The target was UPF0102 protein BAA01_08115, from Bacillaceae.

Target sequence: MKSVTRKTSGRQQTGKDGEELARRYLLEQGYAIRDVNWRGRRGELDVVAERDGMLIIVEVRTRRTHGFGTAREAVDRRKLLQVRRVAEEYVARQRLFSMPLRLDVIAIEWQGKKPFLQHLQGVDFA

Starting minibinder sequence: MKKYKKEANGYTFYLYEDENLITFLVDKPEGGKKPKNFLEAYENGELPEELKEFFDKRIKKFLR

Predicted structure:
Amino acid sequence: MKSVTRKTSGRQQTGKDGEELARRYLLEQGYAIRDVNWRGRRGELDVVAERDGMLIIVEVRTRRTHGFGTAREAVDRRKLLQVRRVAEEYVARQRLFSMPLRLDVIAIEWQGKKPFLQHLQGVDFA
Amino acid sequence: MKKYKKEANGYTFYLYEDENLITFLVDKPEGGKKPKNFLEAYENGELPEELKEFFDKRIKKFLR
């Protein structure tokens, strides 16, 4: 199956590299990429993907820190609520009302040149 | 490419290491168990011993 991949038009170098890595990872895992850096009225979606008839909104988090001061939080609840609202806007504009929606986080830690990627599927708001 | 797989508590853990990327993925849990952030649990000392041993051996070296 062919996947559509769009280059990210990035402003920030580190975030752009992480998003490109996340998209390549998703394609290798069998996801199709629908959109990248999609802008709605209420915010932006990093990656919009699809697999098995499910719409998957992926928030990509990139850090170059050694984990100092924080765990790799899958989820800032306030941020994920914002992401869900933007995802609902995407669904409305693309007329995808029948697709189940899932929110994922991909966390990338840069340790020199070799990244460590964690994929958290179906992050929970409650 | 190095590939490690661990099955425990209805979860399947994958670690892939190649020249340019280390990937950590937890596959869909059996029986409808909730997704869980196992790296956070490991960092907080909350993993069961079997999983702690797997993380110590295979994953810890990538978490600093």

All structures, and all judgments of whether a change helped, hurt or preserved binding, were computed rather than measured.

The L39F/E40K variant was predicted to bind the target far worse than the starting design. In the binder's first helix, L39 had rested against target F116 and Q118, while E40 had no steady partner. The candidate could not be placed reliably on the target, and the effects of added bulk and reversed charge could not be separated.

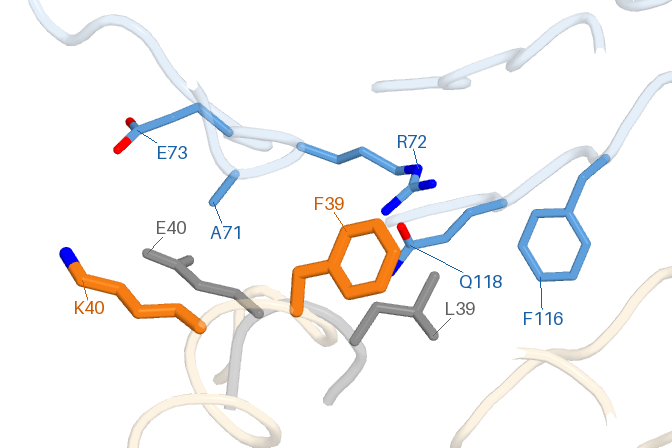
L39F/E40K laid onto the earlier pose near target R72, E73, F116 and Q118, with old side chains gray, new ones orange and target residues blue. Here and below, any dashes link polar atoms that lie close in one sampled model; the text goes by what most predictions agree on, which may be fewer bonds.

The binder with L25I/K36D was predicted to outbind the starting design and became the parent sequence. On the binder's third strand, L25 had touched target H119, whereas I25 also reached Y25 and Q121. Loop position 36 made no steady contact before or after. The pose shifted: binder V26 formed backbone hydrogen bonds with target H119 and Q121 and lay against L120, while binder E43 and L63 lost their contacts with target R72 and F116, respectively. Beta-branched isoleucine suits strands and may have helped extend the pairing, though this candidate did not isolate it.

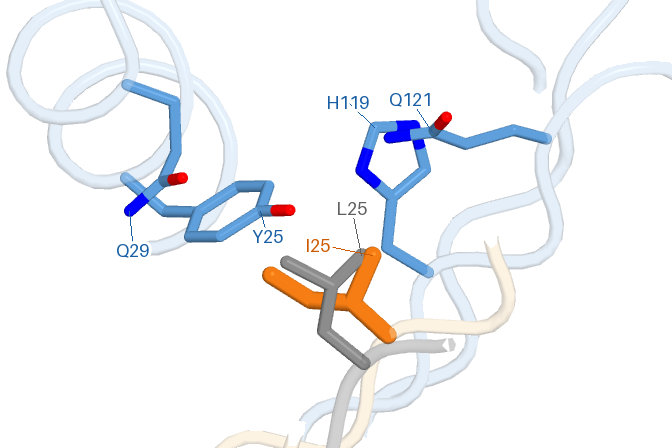
L25I with target Y25, Q29, H119 and Q121.

For L21Y, the computed effect on binding was unfavorable. Binder L21, on the third strand, had packed against target L21 and P115. Tyrosine kept those contacts, reached target Y25 and hydrogen-bonded to E28. The added contacts did not explain the loss, although this nonpolar patch may accommodate leucine more easily than a ring.

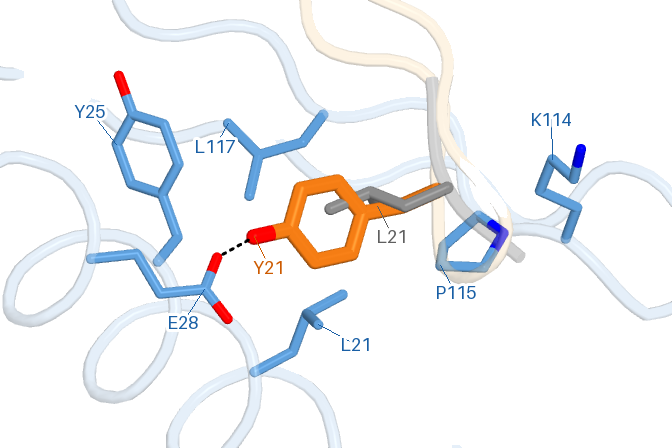
L21Y with target L21, Y25, E28 and P115.

The V26L variant was expected to bind far worse than the parent sequence. Binder V26 had paired with the backbone of target H119 and Q121, its side chain against L120. With leucine, no dependable pose emerged. A longer side chain without beta branching may have fitted this stretch of paired strand poorly.

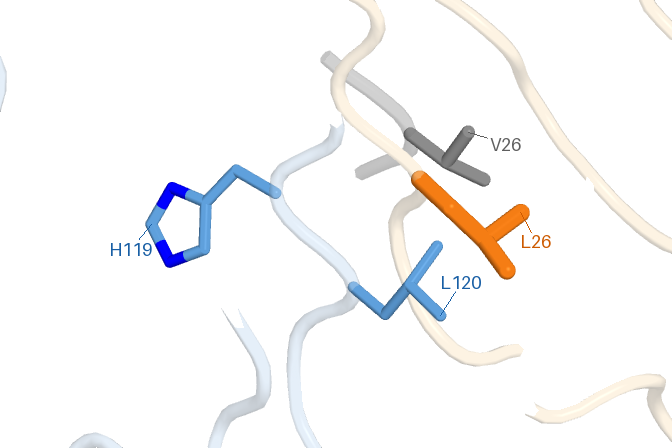
V26L with target H119 and L120.

The binder with N20E/L21W underperformed the parent sequence in the predictions. Its loop residue N20 had only grazed target K114 and P115, whereas E20 formed a salt bridge with R24. W21 kept leucine's contacts with target L21 and P115 and added R24 and Y25, and binder L39 gained contact with target F116. As with tyrosine, a ring at position 21 brought more contacts and a poorer result, though here N20E may have contributed.

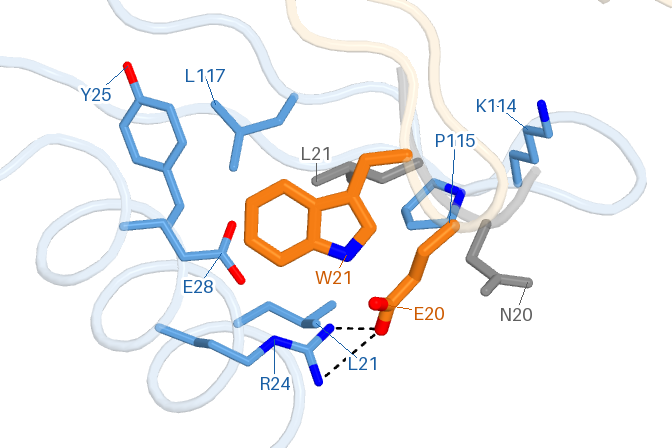
N20E/L21W with target L21, R24, Y25, K114 and P115.

For F38Y/E40D, the modelled effect on binding was favorable, and this candidate became the parent sequence. In the binder's first helix, F38 had lacked a steady partner, but Y38 lay against target L120 and made a backbone hydrogen bond to Q118. Binder E40 had brushed target E73, whereas the shorter D40 formed a salt bridge with R63. Binder L39 also settled against target F116. The new packing, the charge pairing or both could account for the gain.

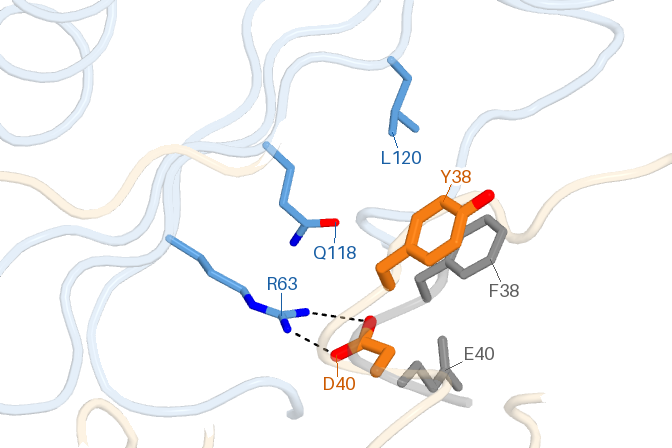
F38Y/E40D with target R63, Q118 and L120, the old binder laid onto the new pose.

The F24A/N37F variant was predicted to bind far worse than the parent sequence. Binder F24 had packed against target F116 while its backbone paired with L117 and H119, and the binder's loop residue N37 had hydrogen-bonded to target Q118. The candidate had no trustworthy pose. Removing a ring from the paired strand or replacing the polar amide could each have been costly.

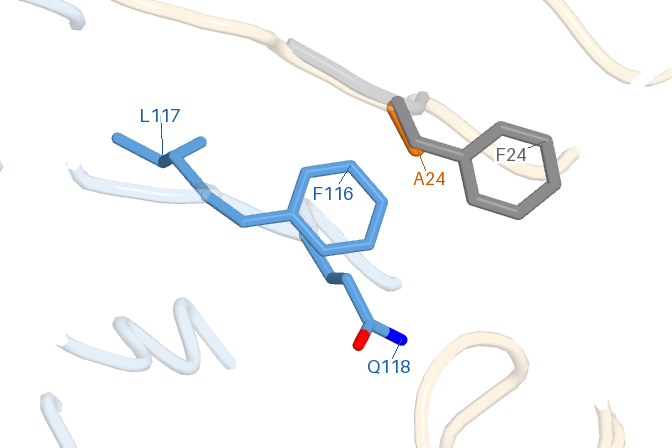
F24A with target F116, L117 and Q118.

The binder with T23A roughly matched the parent sequence in predicted binding and was not carried forward. On the third strand, alanine kept threonine's contact with target Y25 and added L117. Binder K28 gained backbone pairing with target Q121, while binder L21 lost touch with target P115. The threonine hydroxyl therefore seemed dispensable.

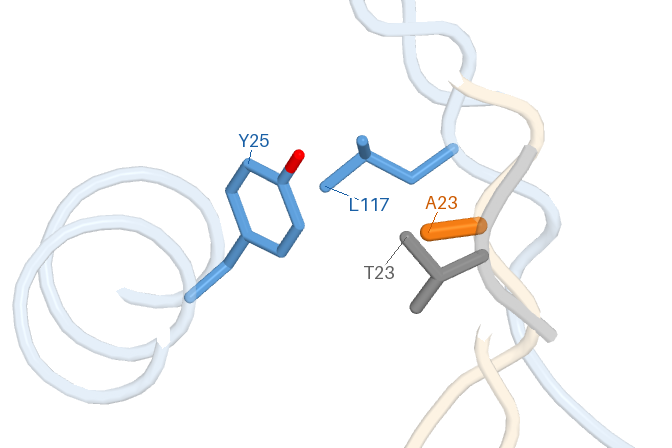
T23A with target Y25 and L117.

R64E had an unfavorable computed effect on binding. At the binder's C-terminus, arginine had only skimmed target Q111, and glutamate came just as lightly against target K114. Such marginal contacts did not explain the decline.

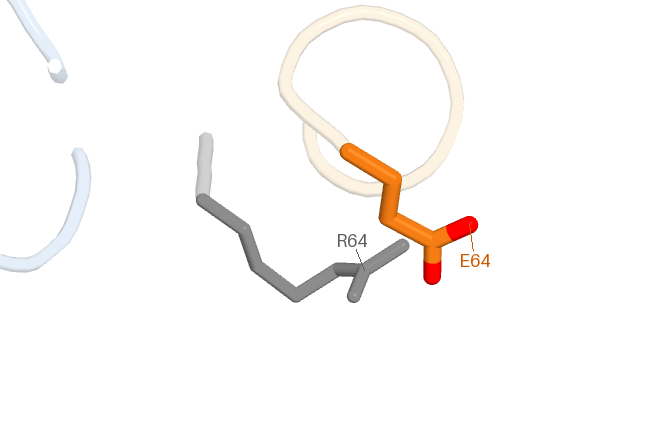
R64E with the old binder laid onto the new pose and no target residue close enough to draw.

The I22V/F24Y variant was expected to bind far worse than the parent sequence. Both binder residues had leaned on target F116 from the paired strand, and I22 had also touched K114. The candidate's placement was too uncertain to show new contacts. Valine may have left a gap, or the tyrosine hydroxyl may have been unwelcome in a nonpolar cluster.

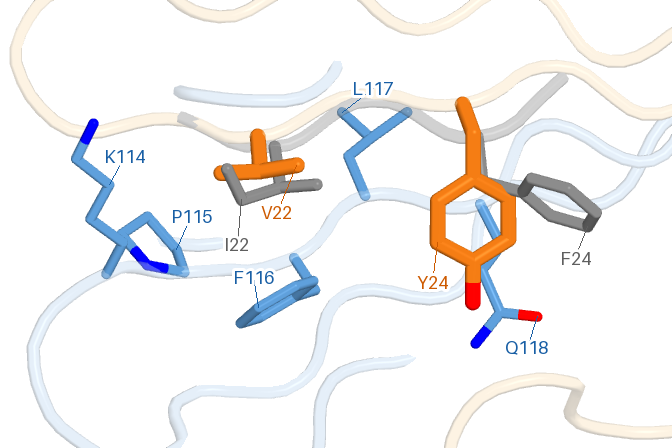
I22V/F24Y with target K114, P115, F116, L117 and Q118.

The binder with I25L/Y38E fell far short of the parent sequence in predicted binding. Binder I25 had contacted target Y25, H119 and Q121, and binder Y38 had covered target L120. No reliable complex was obtained. A carboxylate would be a poor replacement for a ring beside leucine, but the strand substitution may have shared the blame.

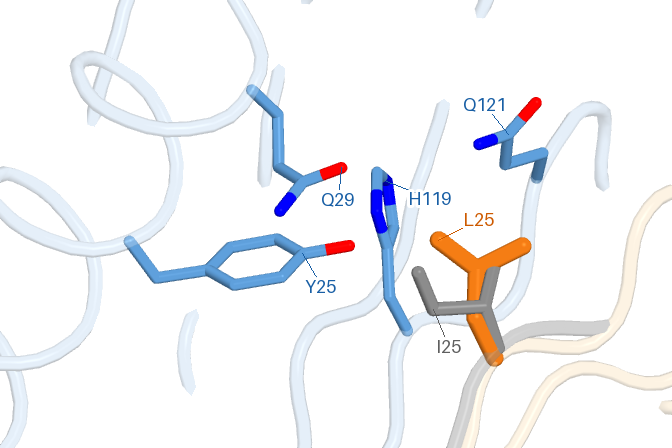
I25L with target Y25, Q29, H119 and Q121.

For K28F, the modelled effect on binding was strongly unfavorable. K28, in the loop after the binder's third strand, had made only glancing contact with target Q121, yet the candidate could not be positioned with confidence. That faint contact did not account for so large a loss.

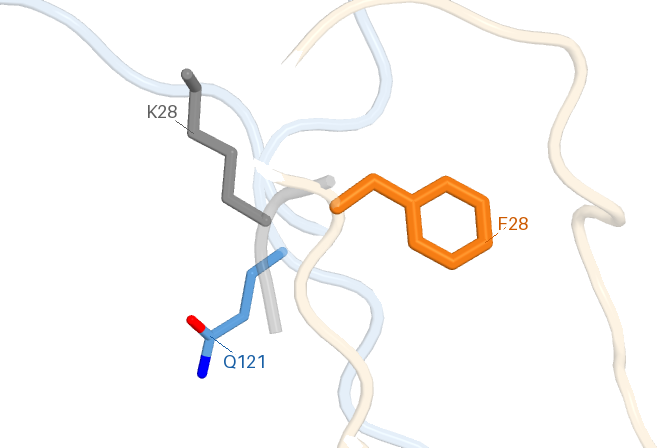
K28F with target Q121.

The I22V/N37W variant was predicted to bind far worse than the parent sequence. Binder I22 had packed against target K114 and F116, and binder N37 had hydrogen-bonded to target Q118. No convincing pose remained. Both I22V and an aromatic residue at 37 had appeared in earlier poor candidates, but never alone, so the cause stayed unresolved.

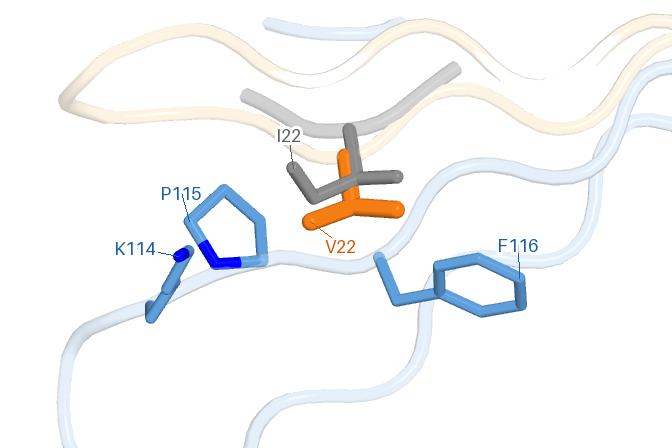
I22V with target K114, P115 and F116.

The binder with K34I was predicted to outbind the parent sequence by a wide margin and replaced it. In the loop before the binder's first helix, lysine had hydrogen-bonded to the backbone of target Q121. Isoleucine instead packed against target L120, and binder K28 gained a hydrogen bond to the backbone of target G122. I34 probably helped by joining binder V26 and Y38 in shielding that leucine from water.

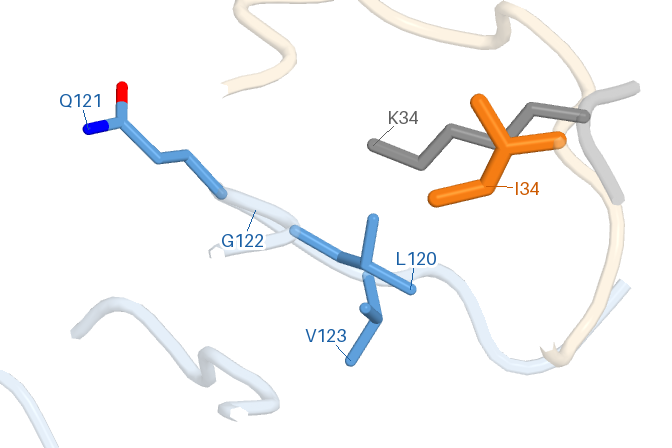
K34I with target L120, Q121, G122 and V123.

I25H/K33S had a strongly unfavorable computed effect on binding. Binder I25 had sat against target Y25 and H119, but histidine only grazed these and their neighbors. In the binder's loop, S33 lost the hydrogen bond from K33 to the backbone of target A126. Although binder F24 gained contact with target Q118, V26 lost its hold on target H119 and L120, and D40 its salt bridge with target R63. Either substitution could have started this wider loosening.

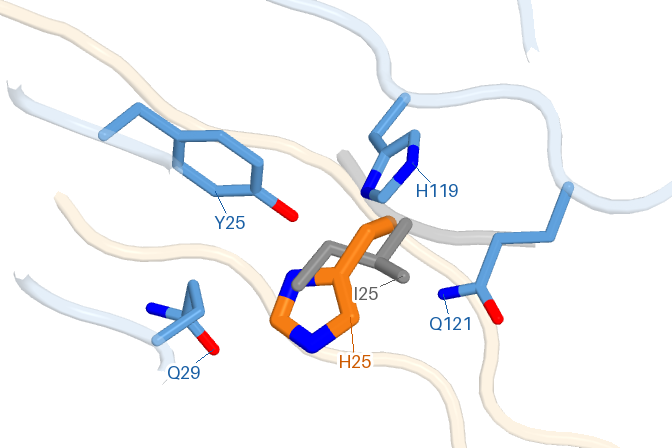
I25H with target Y25, Q29, H119 and Q121.

The I25L variant was expected to bind worse than the parent sequence. Leucine kept the contact with target H119 but exchanged Y25 for Q121. Made alone, this substitution supported a preference for isoleucine here, perhaps because its branching both favors a strand and directs the side chain toward the target's tyrosine ring.

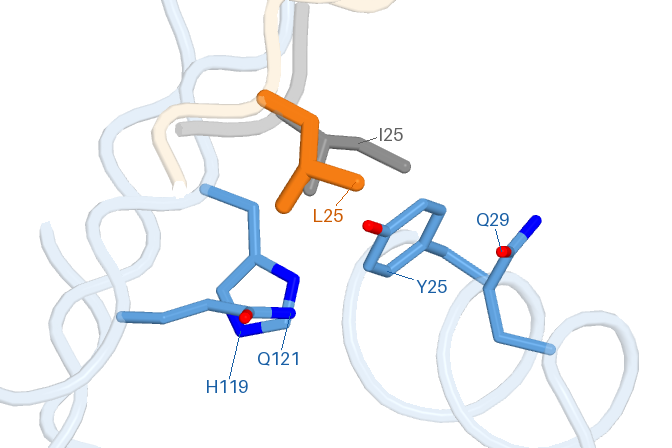
I25L with target Y25, Q29, H119 and Q121.

The best design overall carried L25I/K34I/K36D/F38Y/E40D. It had a confidently modelled interface and was predicted to bind far better than the starting design.

Final sequence: MKKYKKEANGYTFYLYEDENLITFIVDKPEGGKIPDNYLDAYENGELPEELKEFFDKRIKKFLR

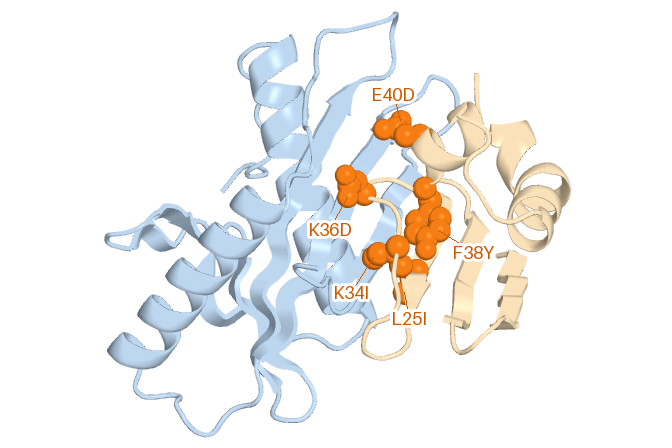
The final complex, with the target pale blue, the binder pale orange and side chains that differ from the start as orange spheres.

Against this target, the predictions favored a binder strand whose positions 22, 24 and 26 paired with the target backbone from P115 to Q121, flanked by closely fitting nonpolar side chains. Binder I22, F24 and L39 gathered around target F116, and I25 lay against target Y25 and H119. Binder V26, I34 and Y38 surrounded target L120, where isoleucine at 34 gave the clearest gain from a single substitution. The favored design also had polar contacts, from binder N37 to target Q118, D40 to target R63, and K28 and K33 to the target's C-terminal backbone. Binder position 23 tolerated alanine.

The predictions disfavored tyrosine at binder position 21, leucine at 25 or 26, phenylalanine at 28 and glutamate at 64. Evidence from paired substitutions also argued, less specifically, against trimming I22, altering F24, putting a ring at 37 or placing an acid at 38. Compact, beta-branched side chains at 25, 26 and 34 were favored, while extra contacts from larger rings at 21 brought no predicted benefit.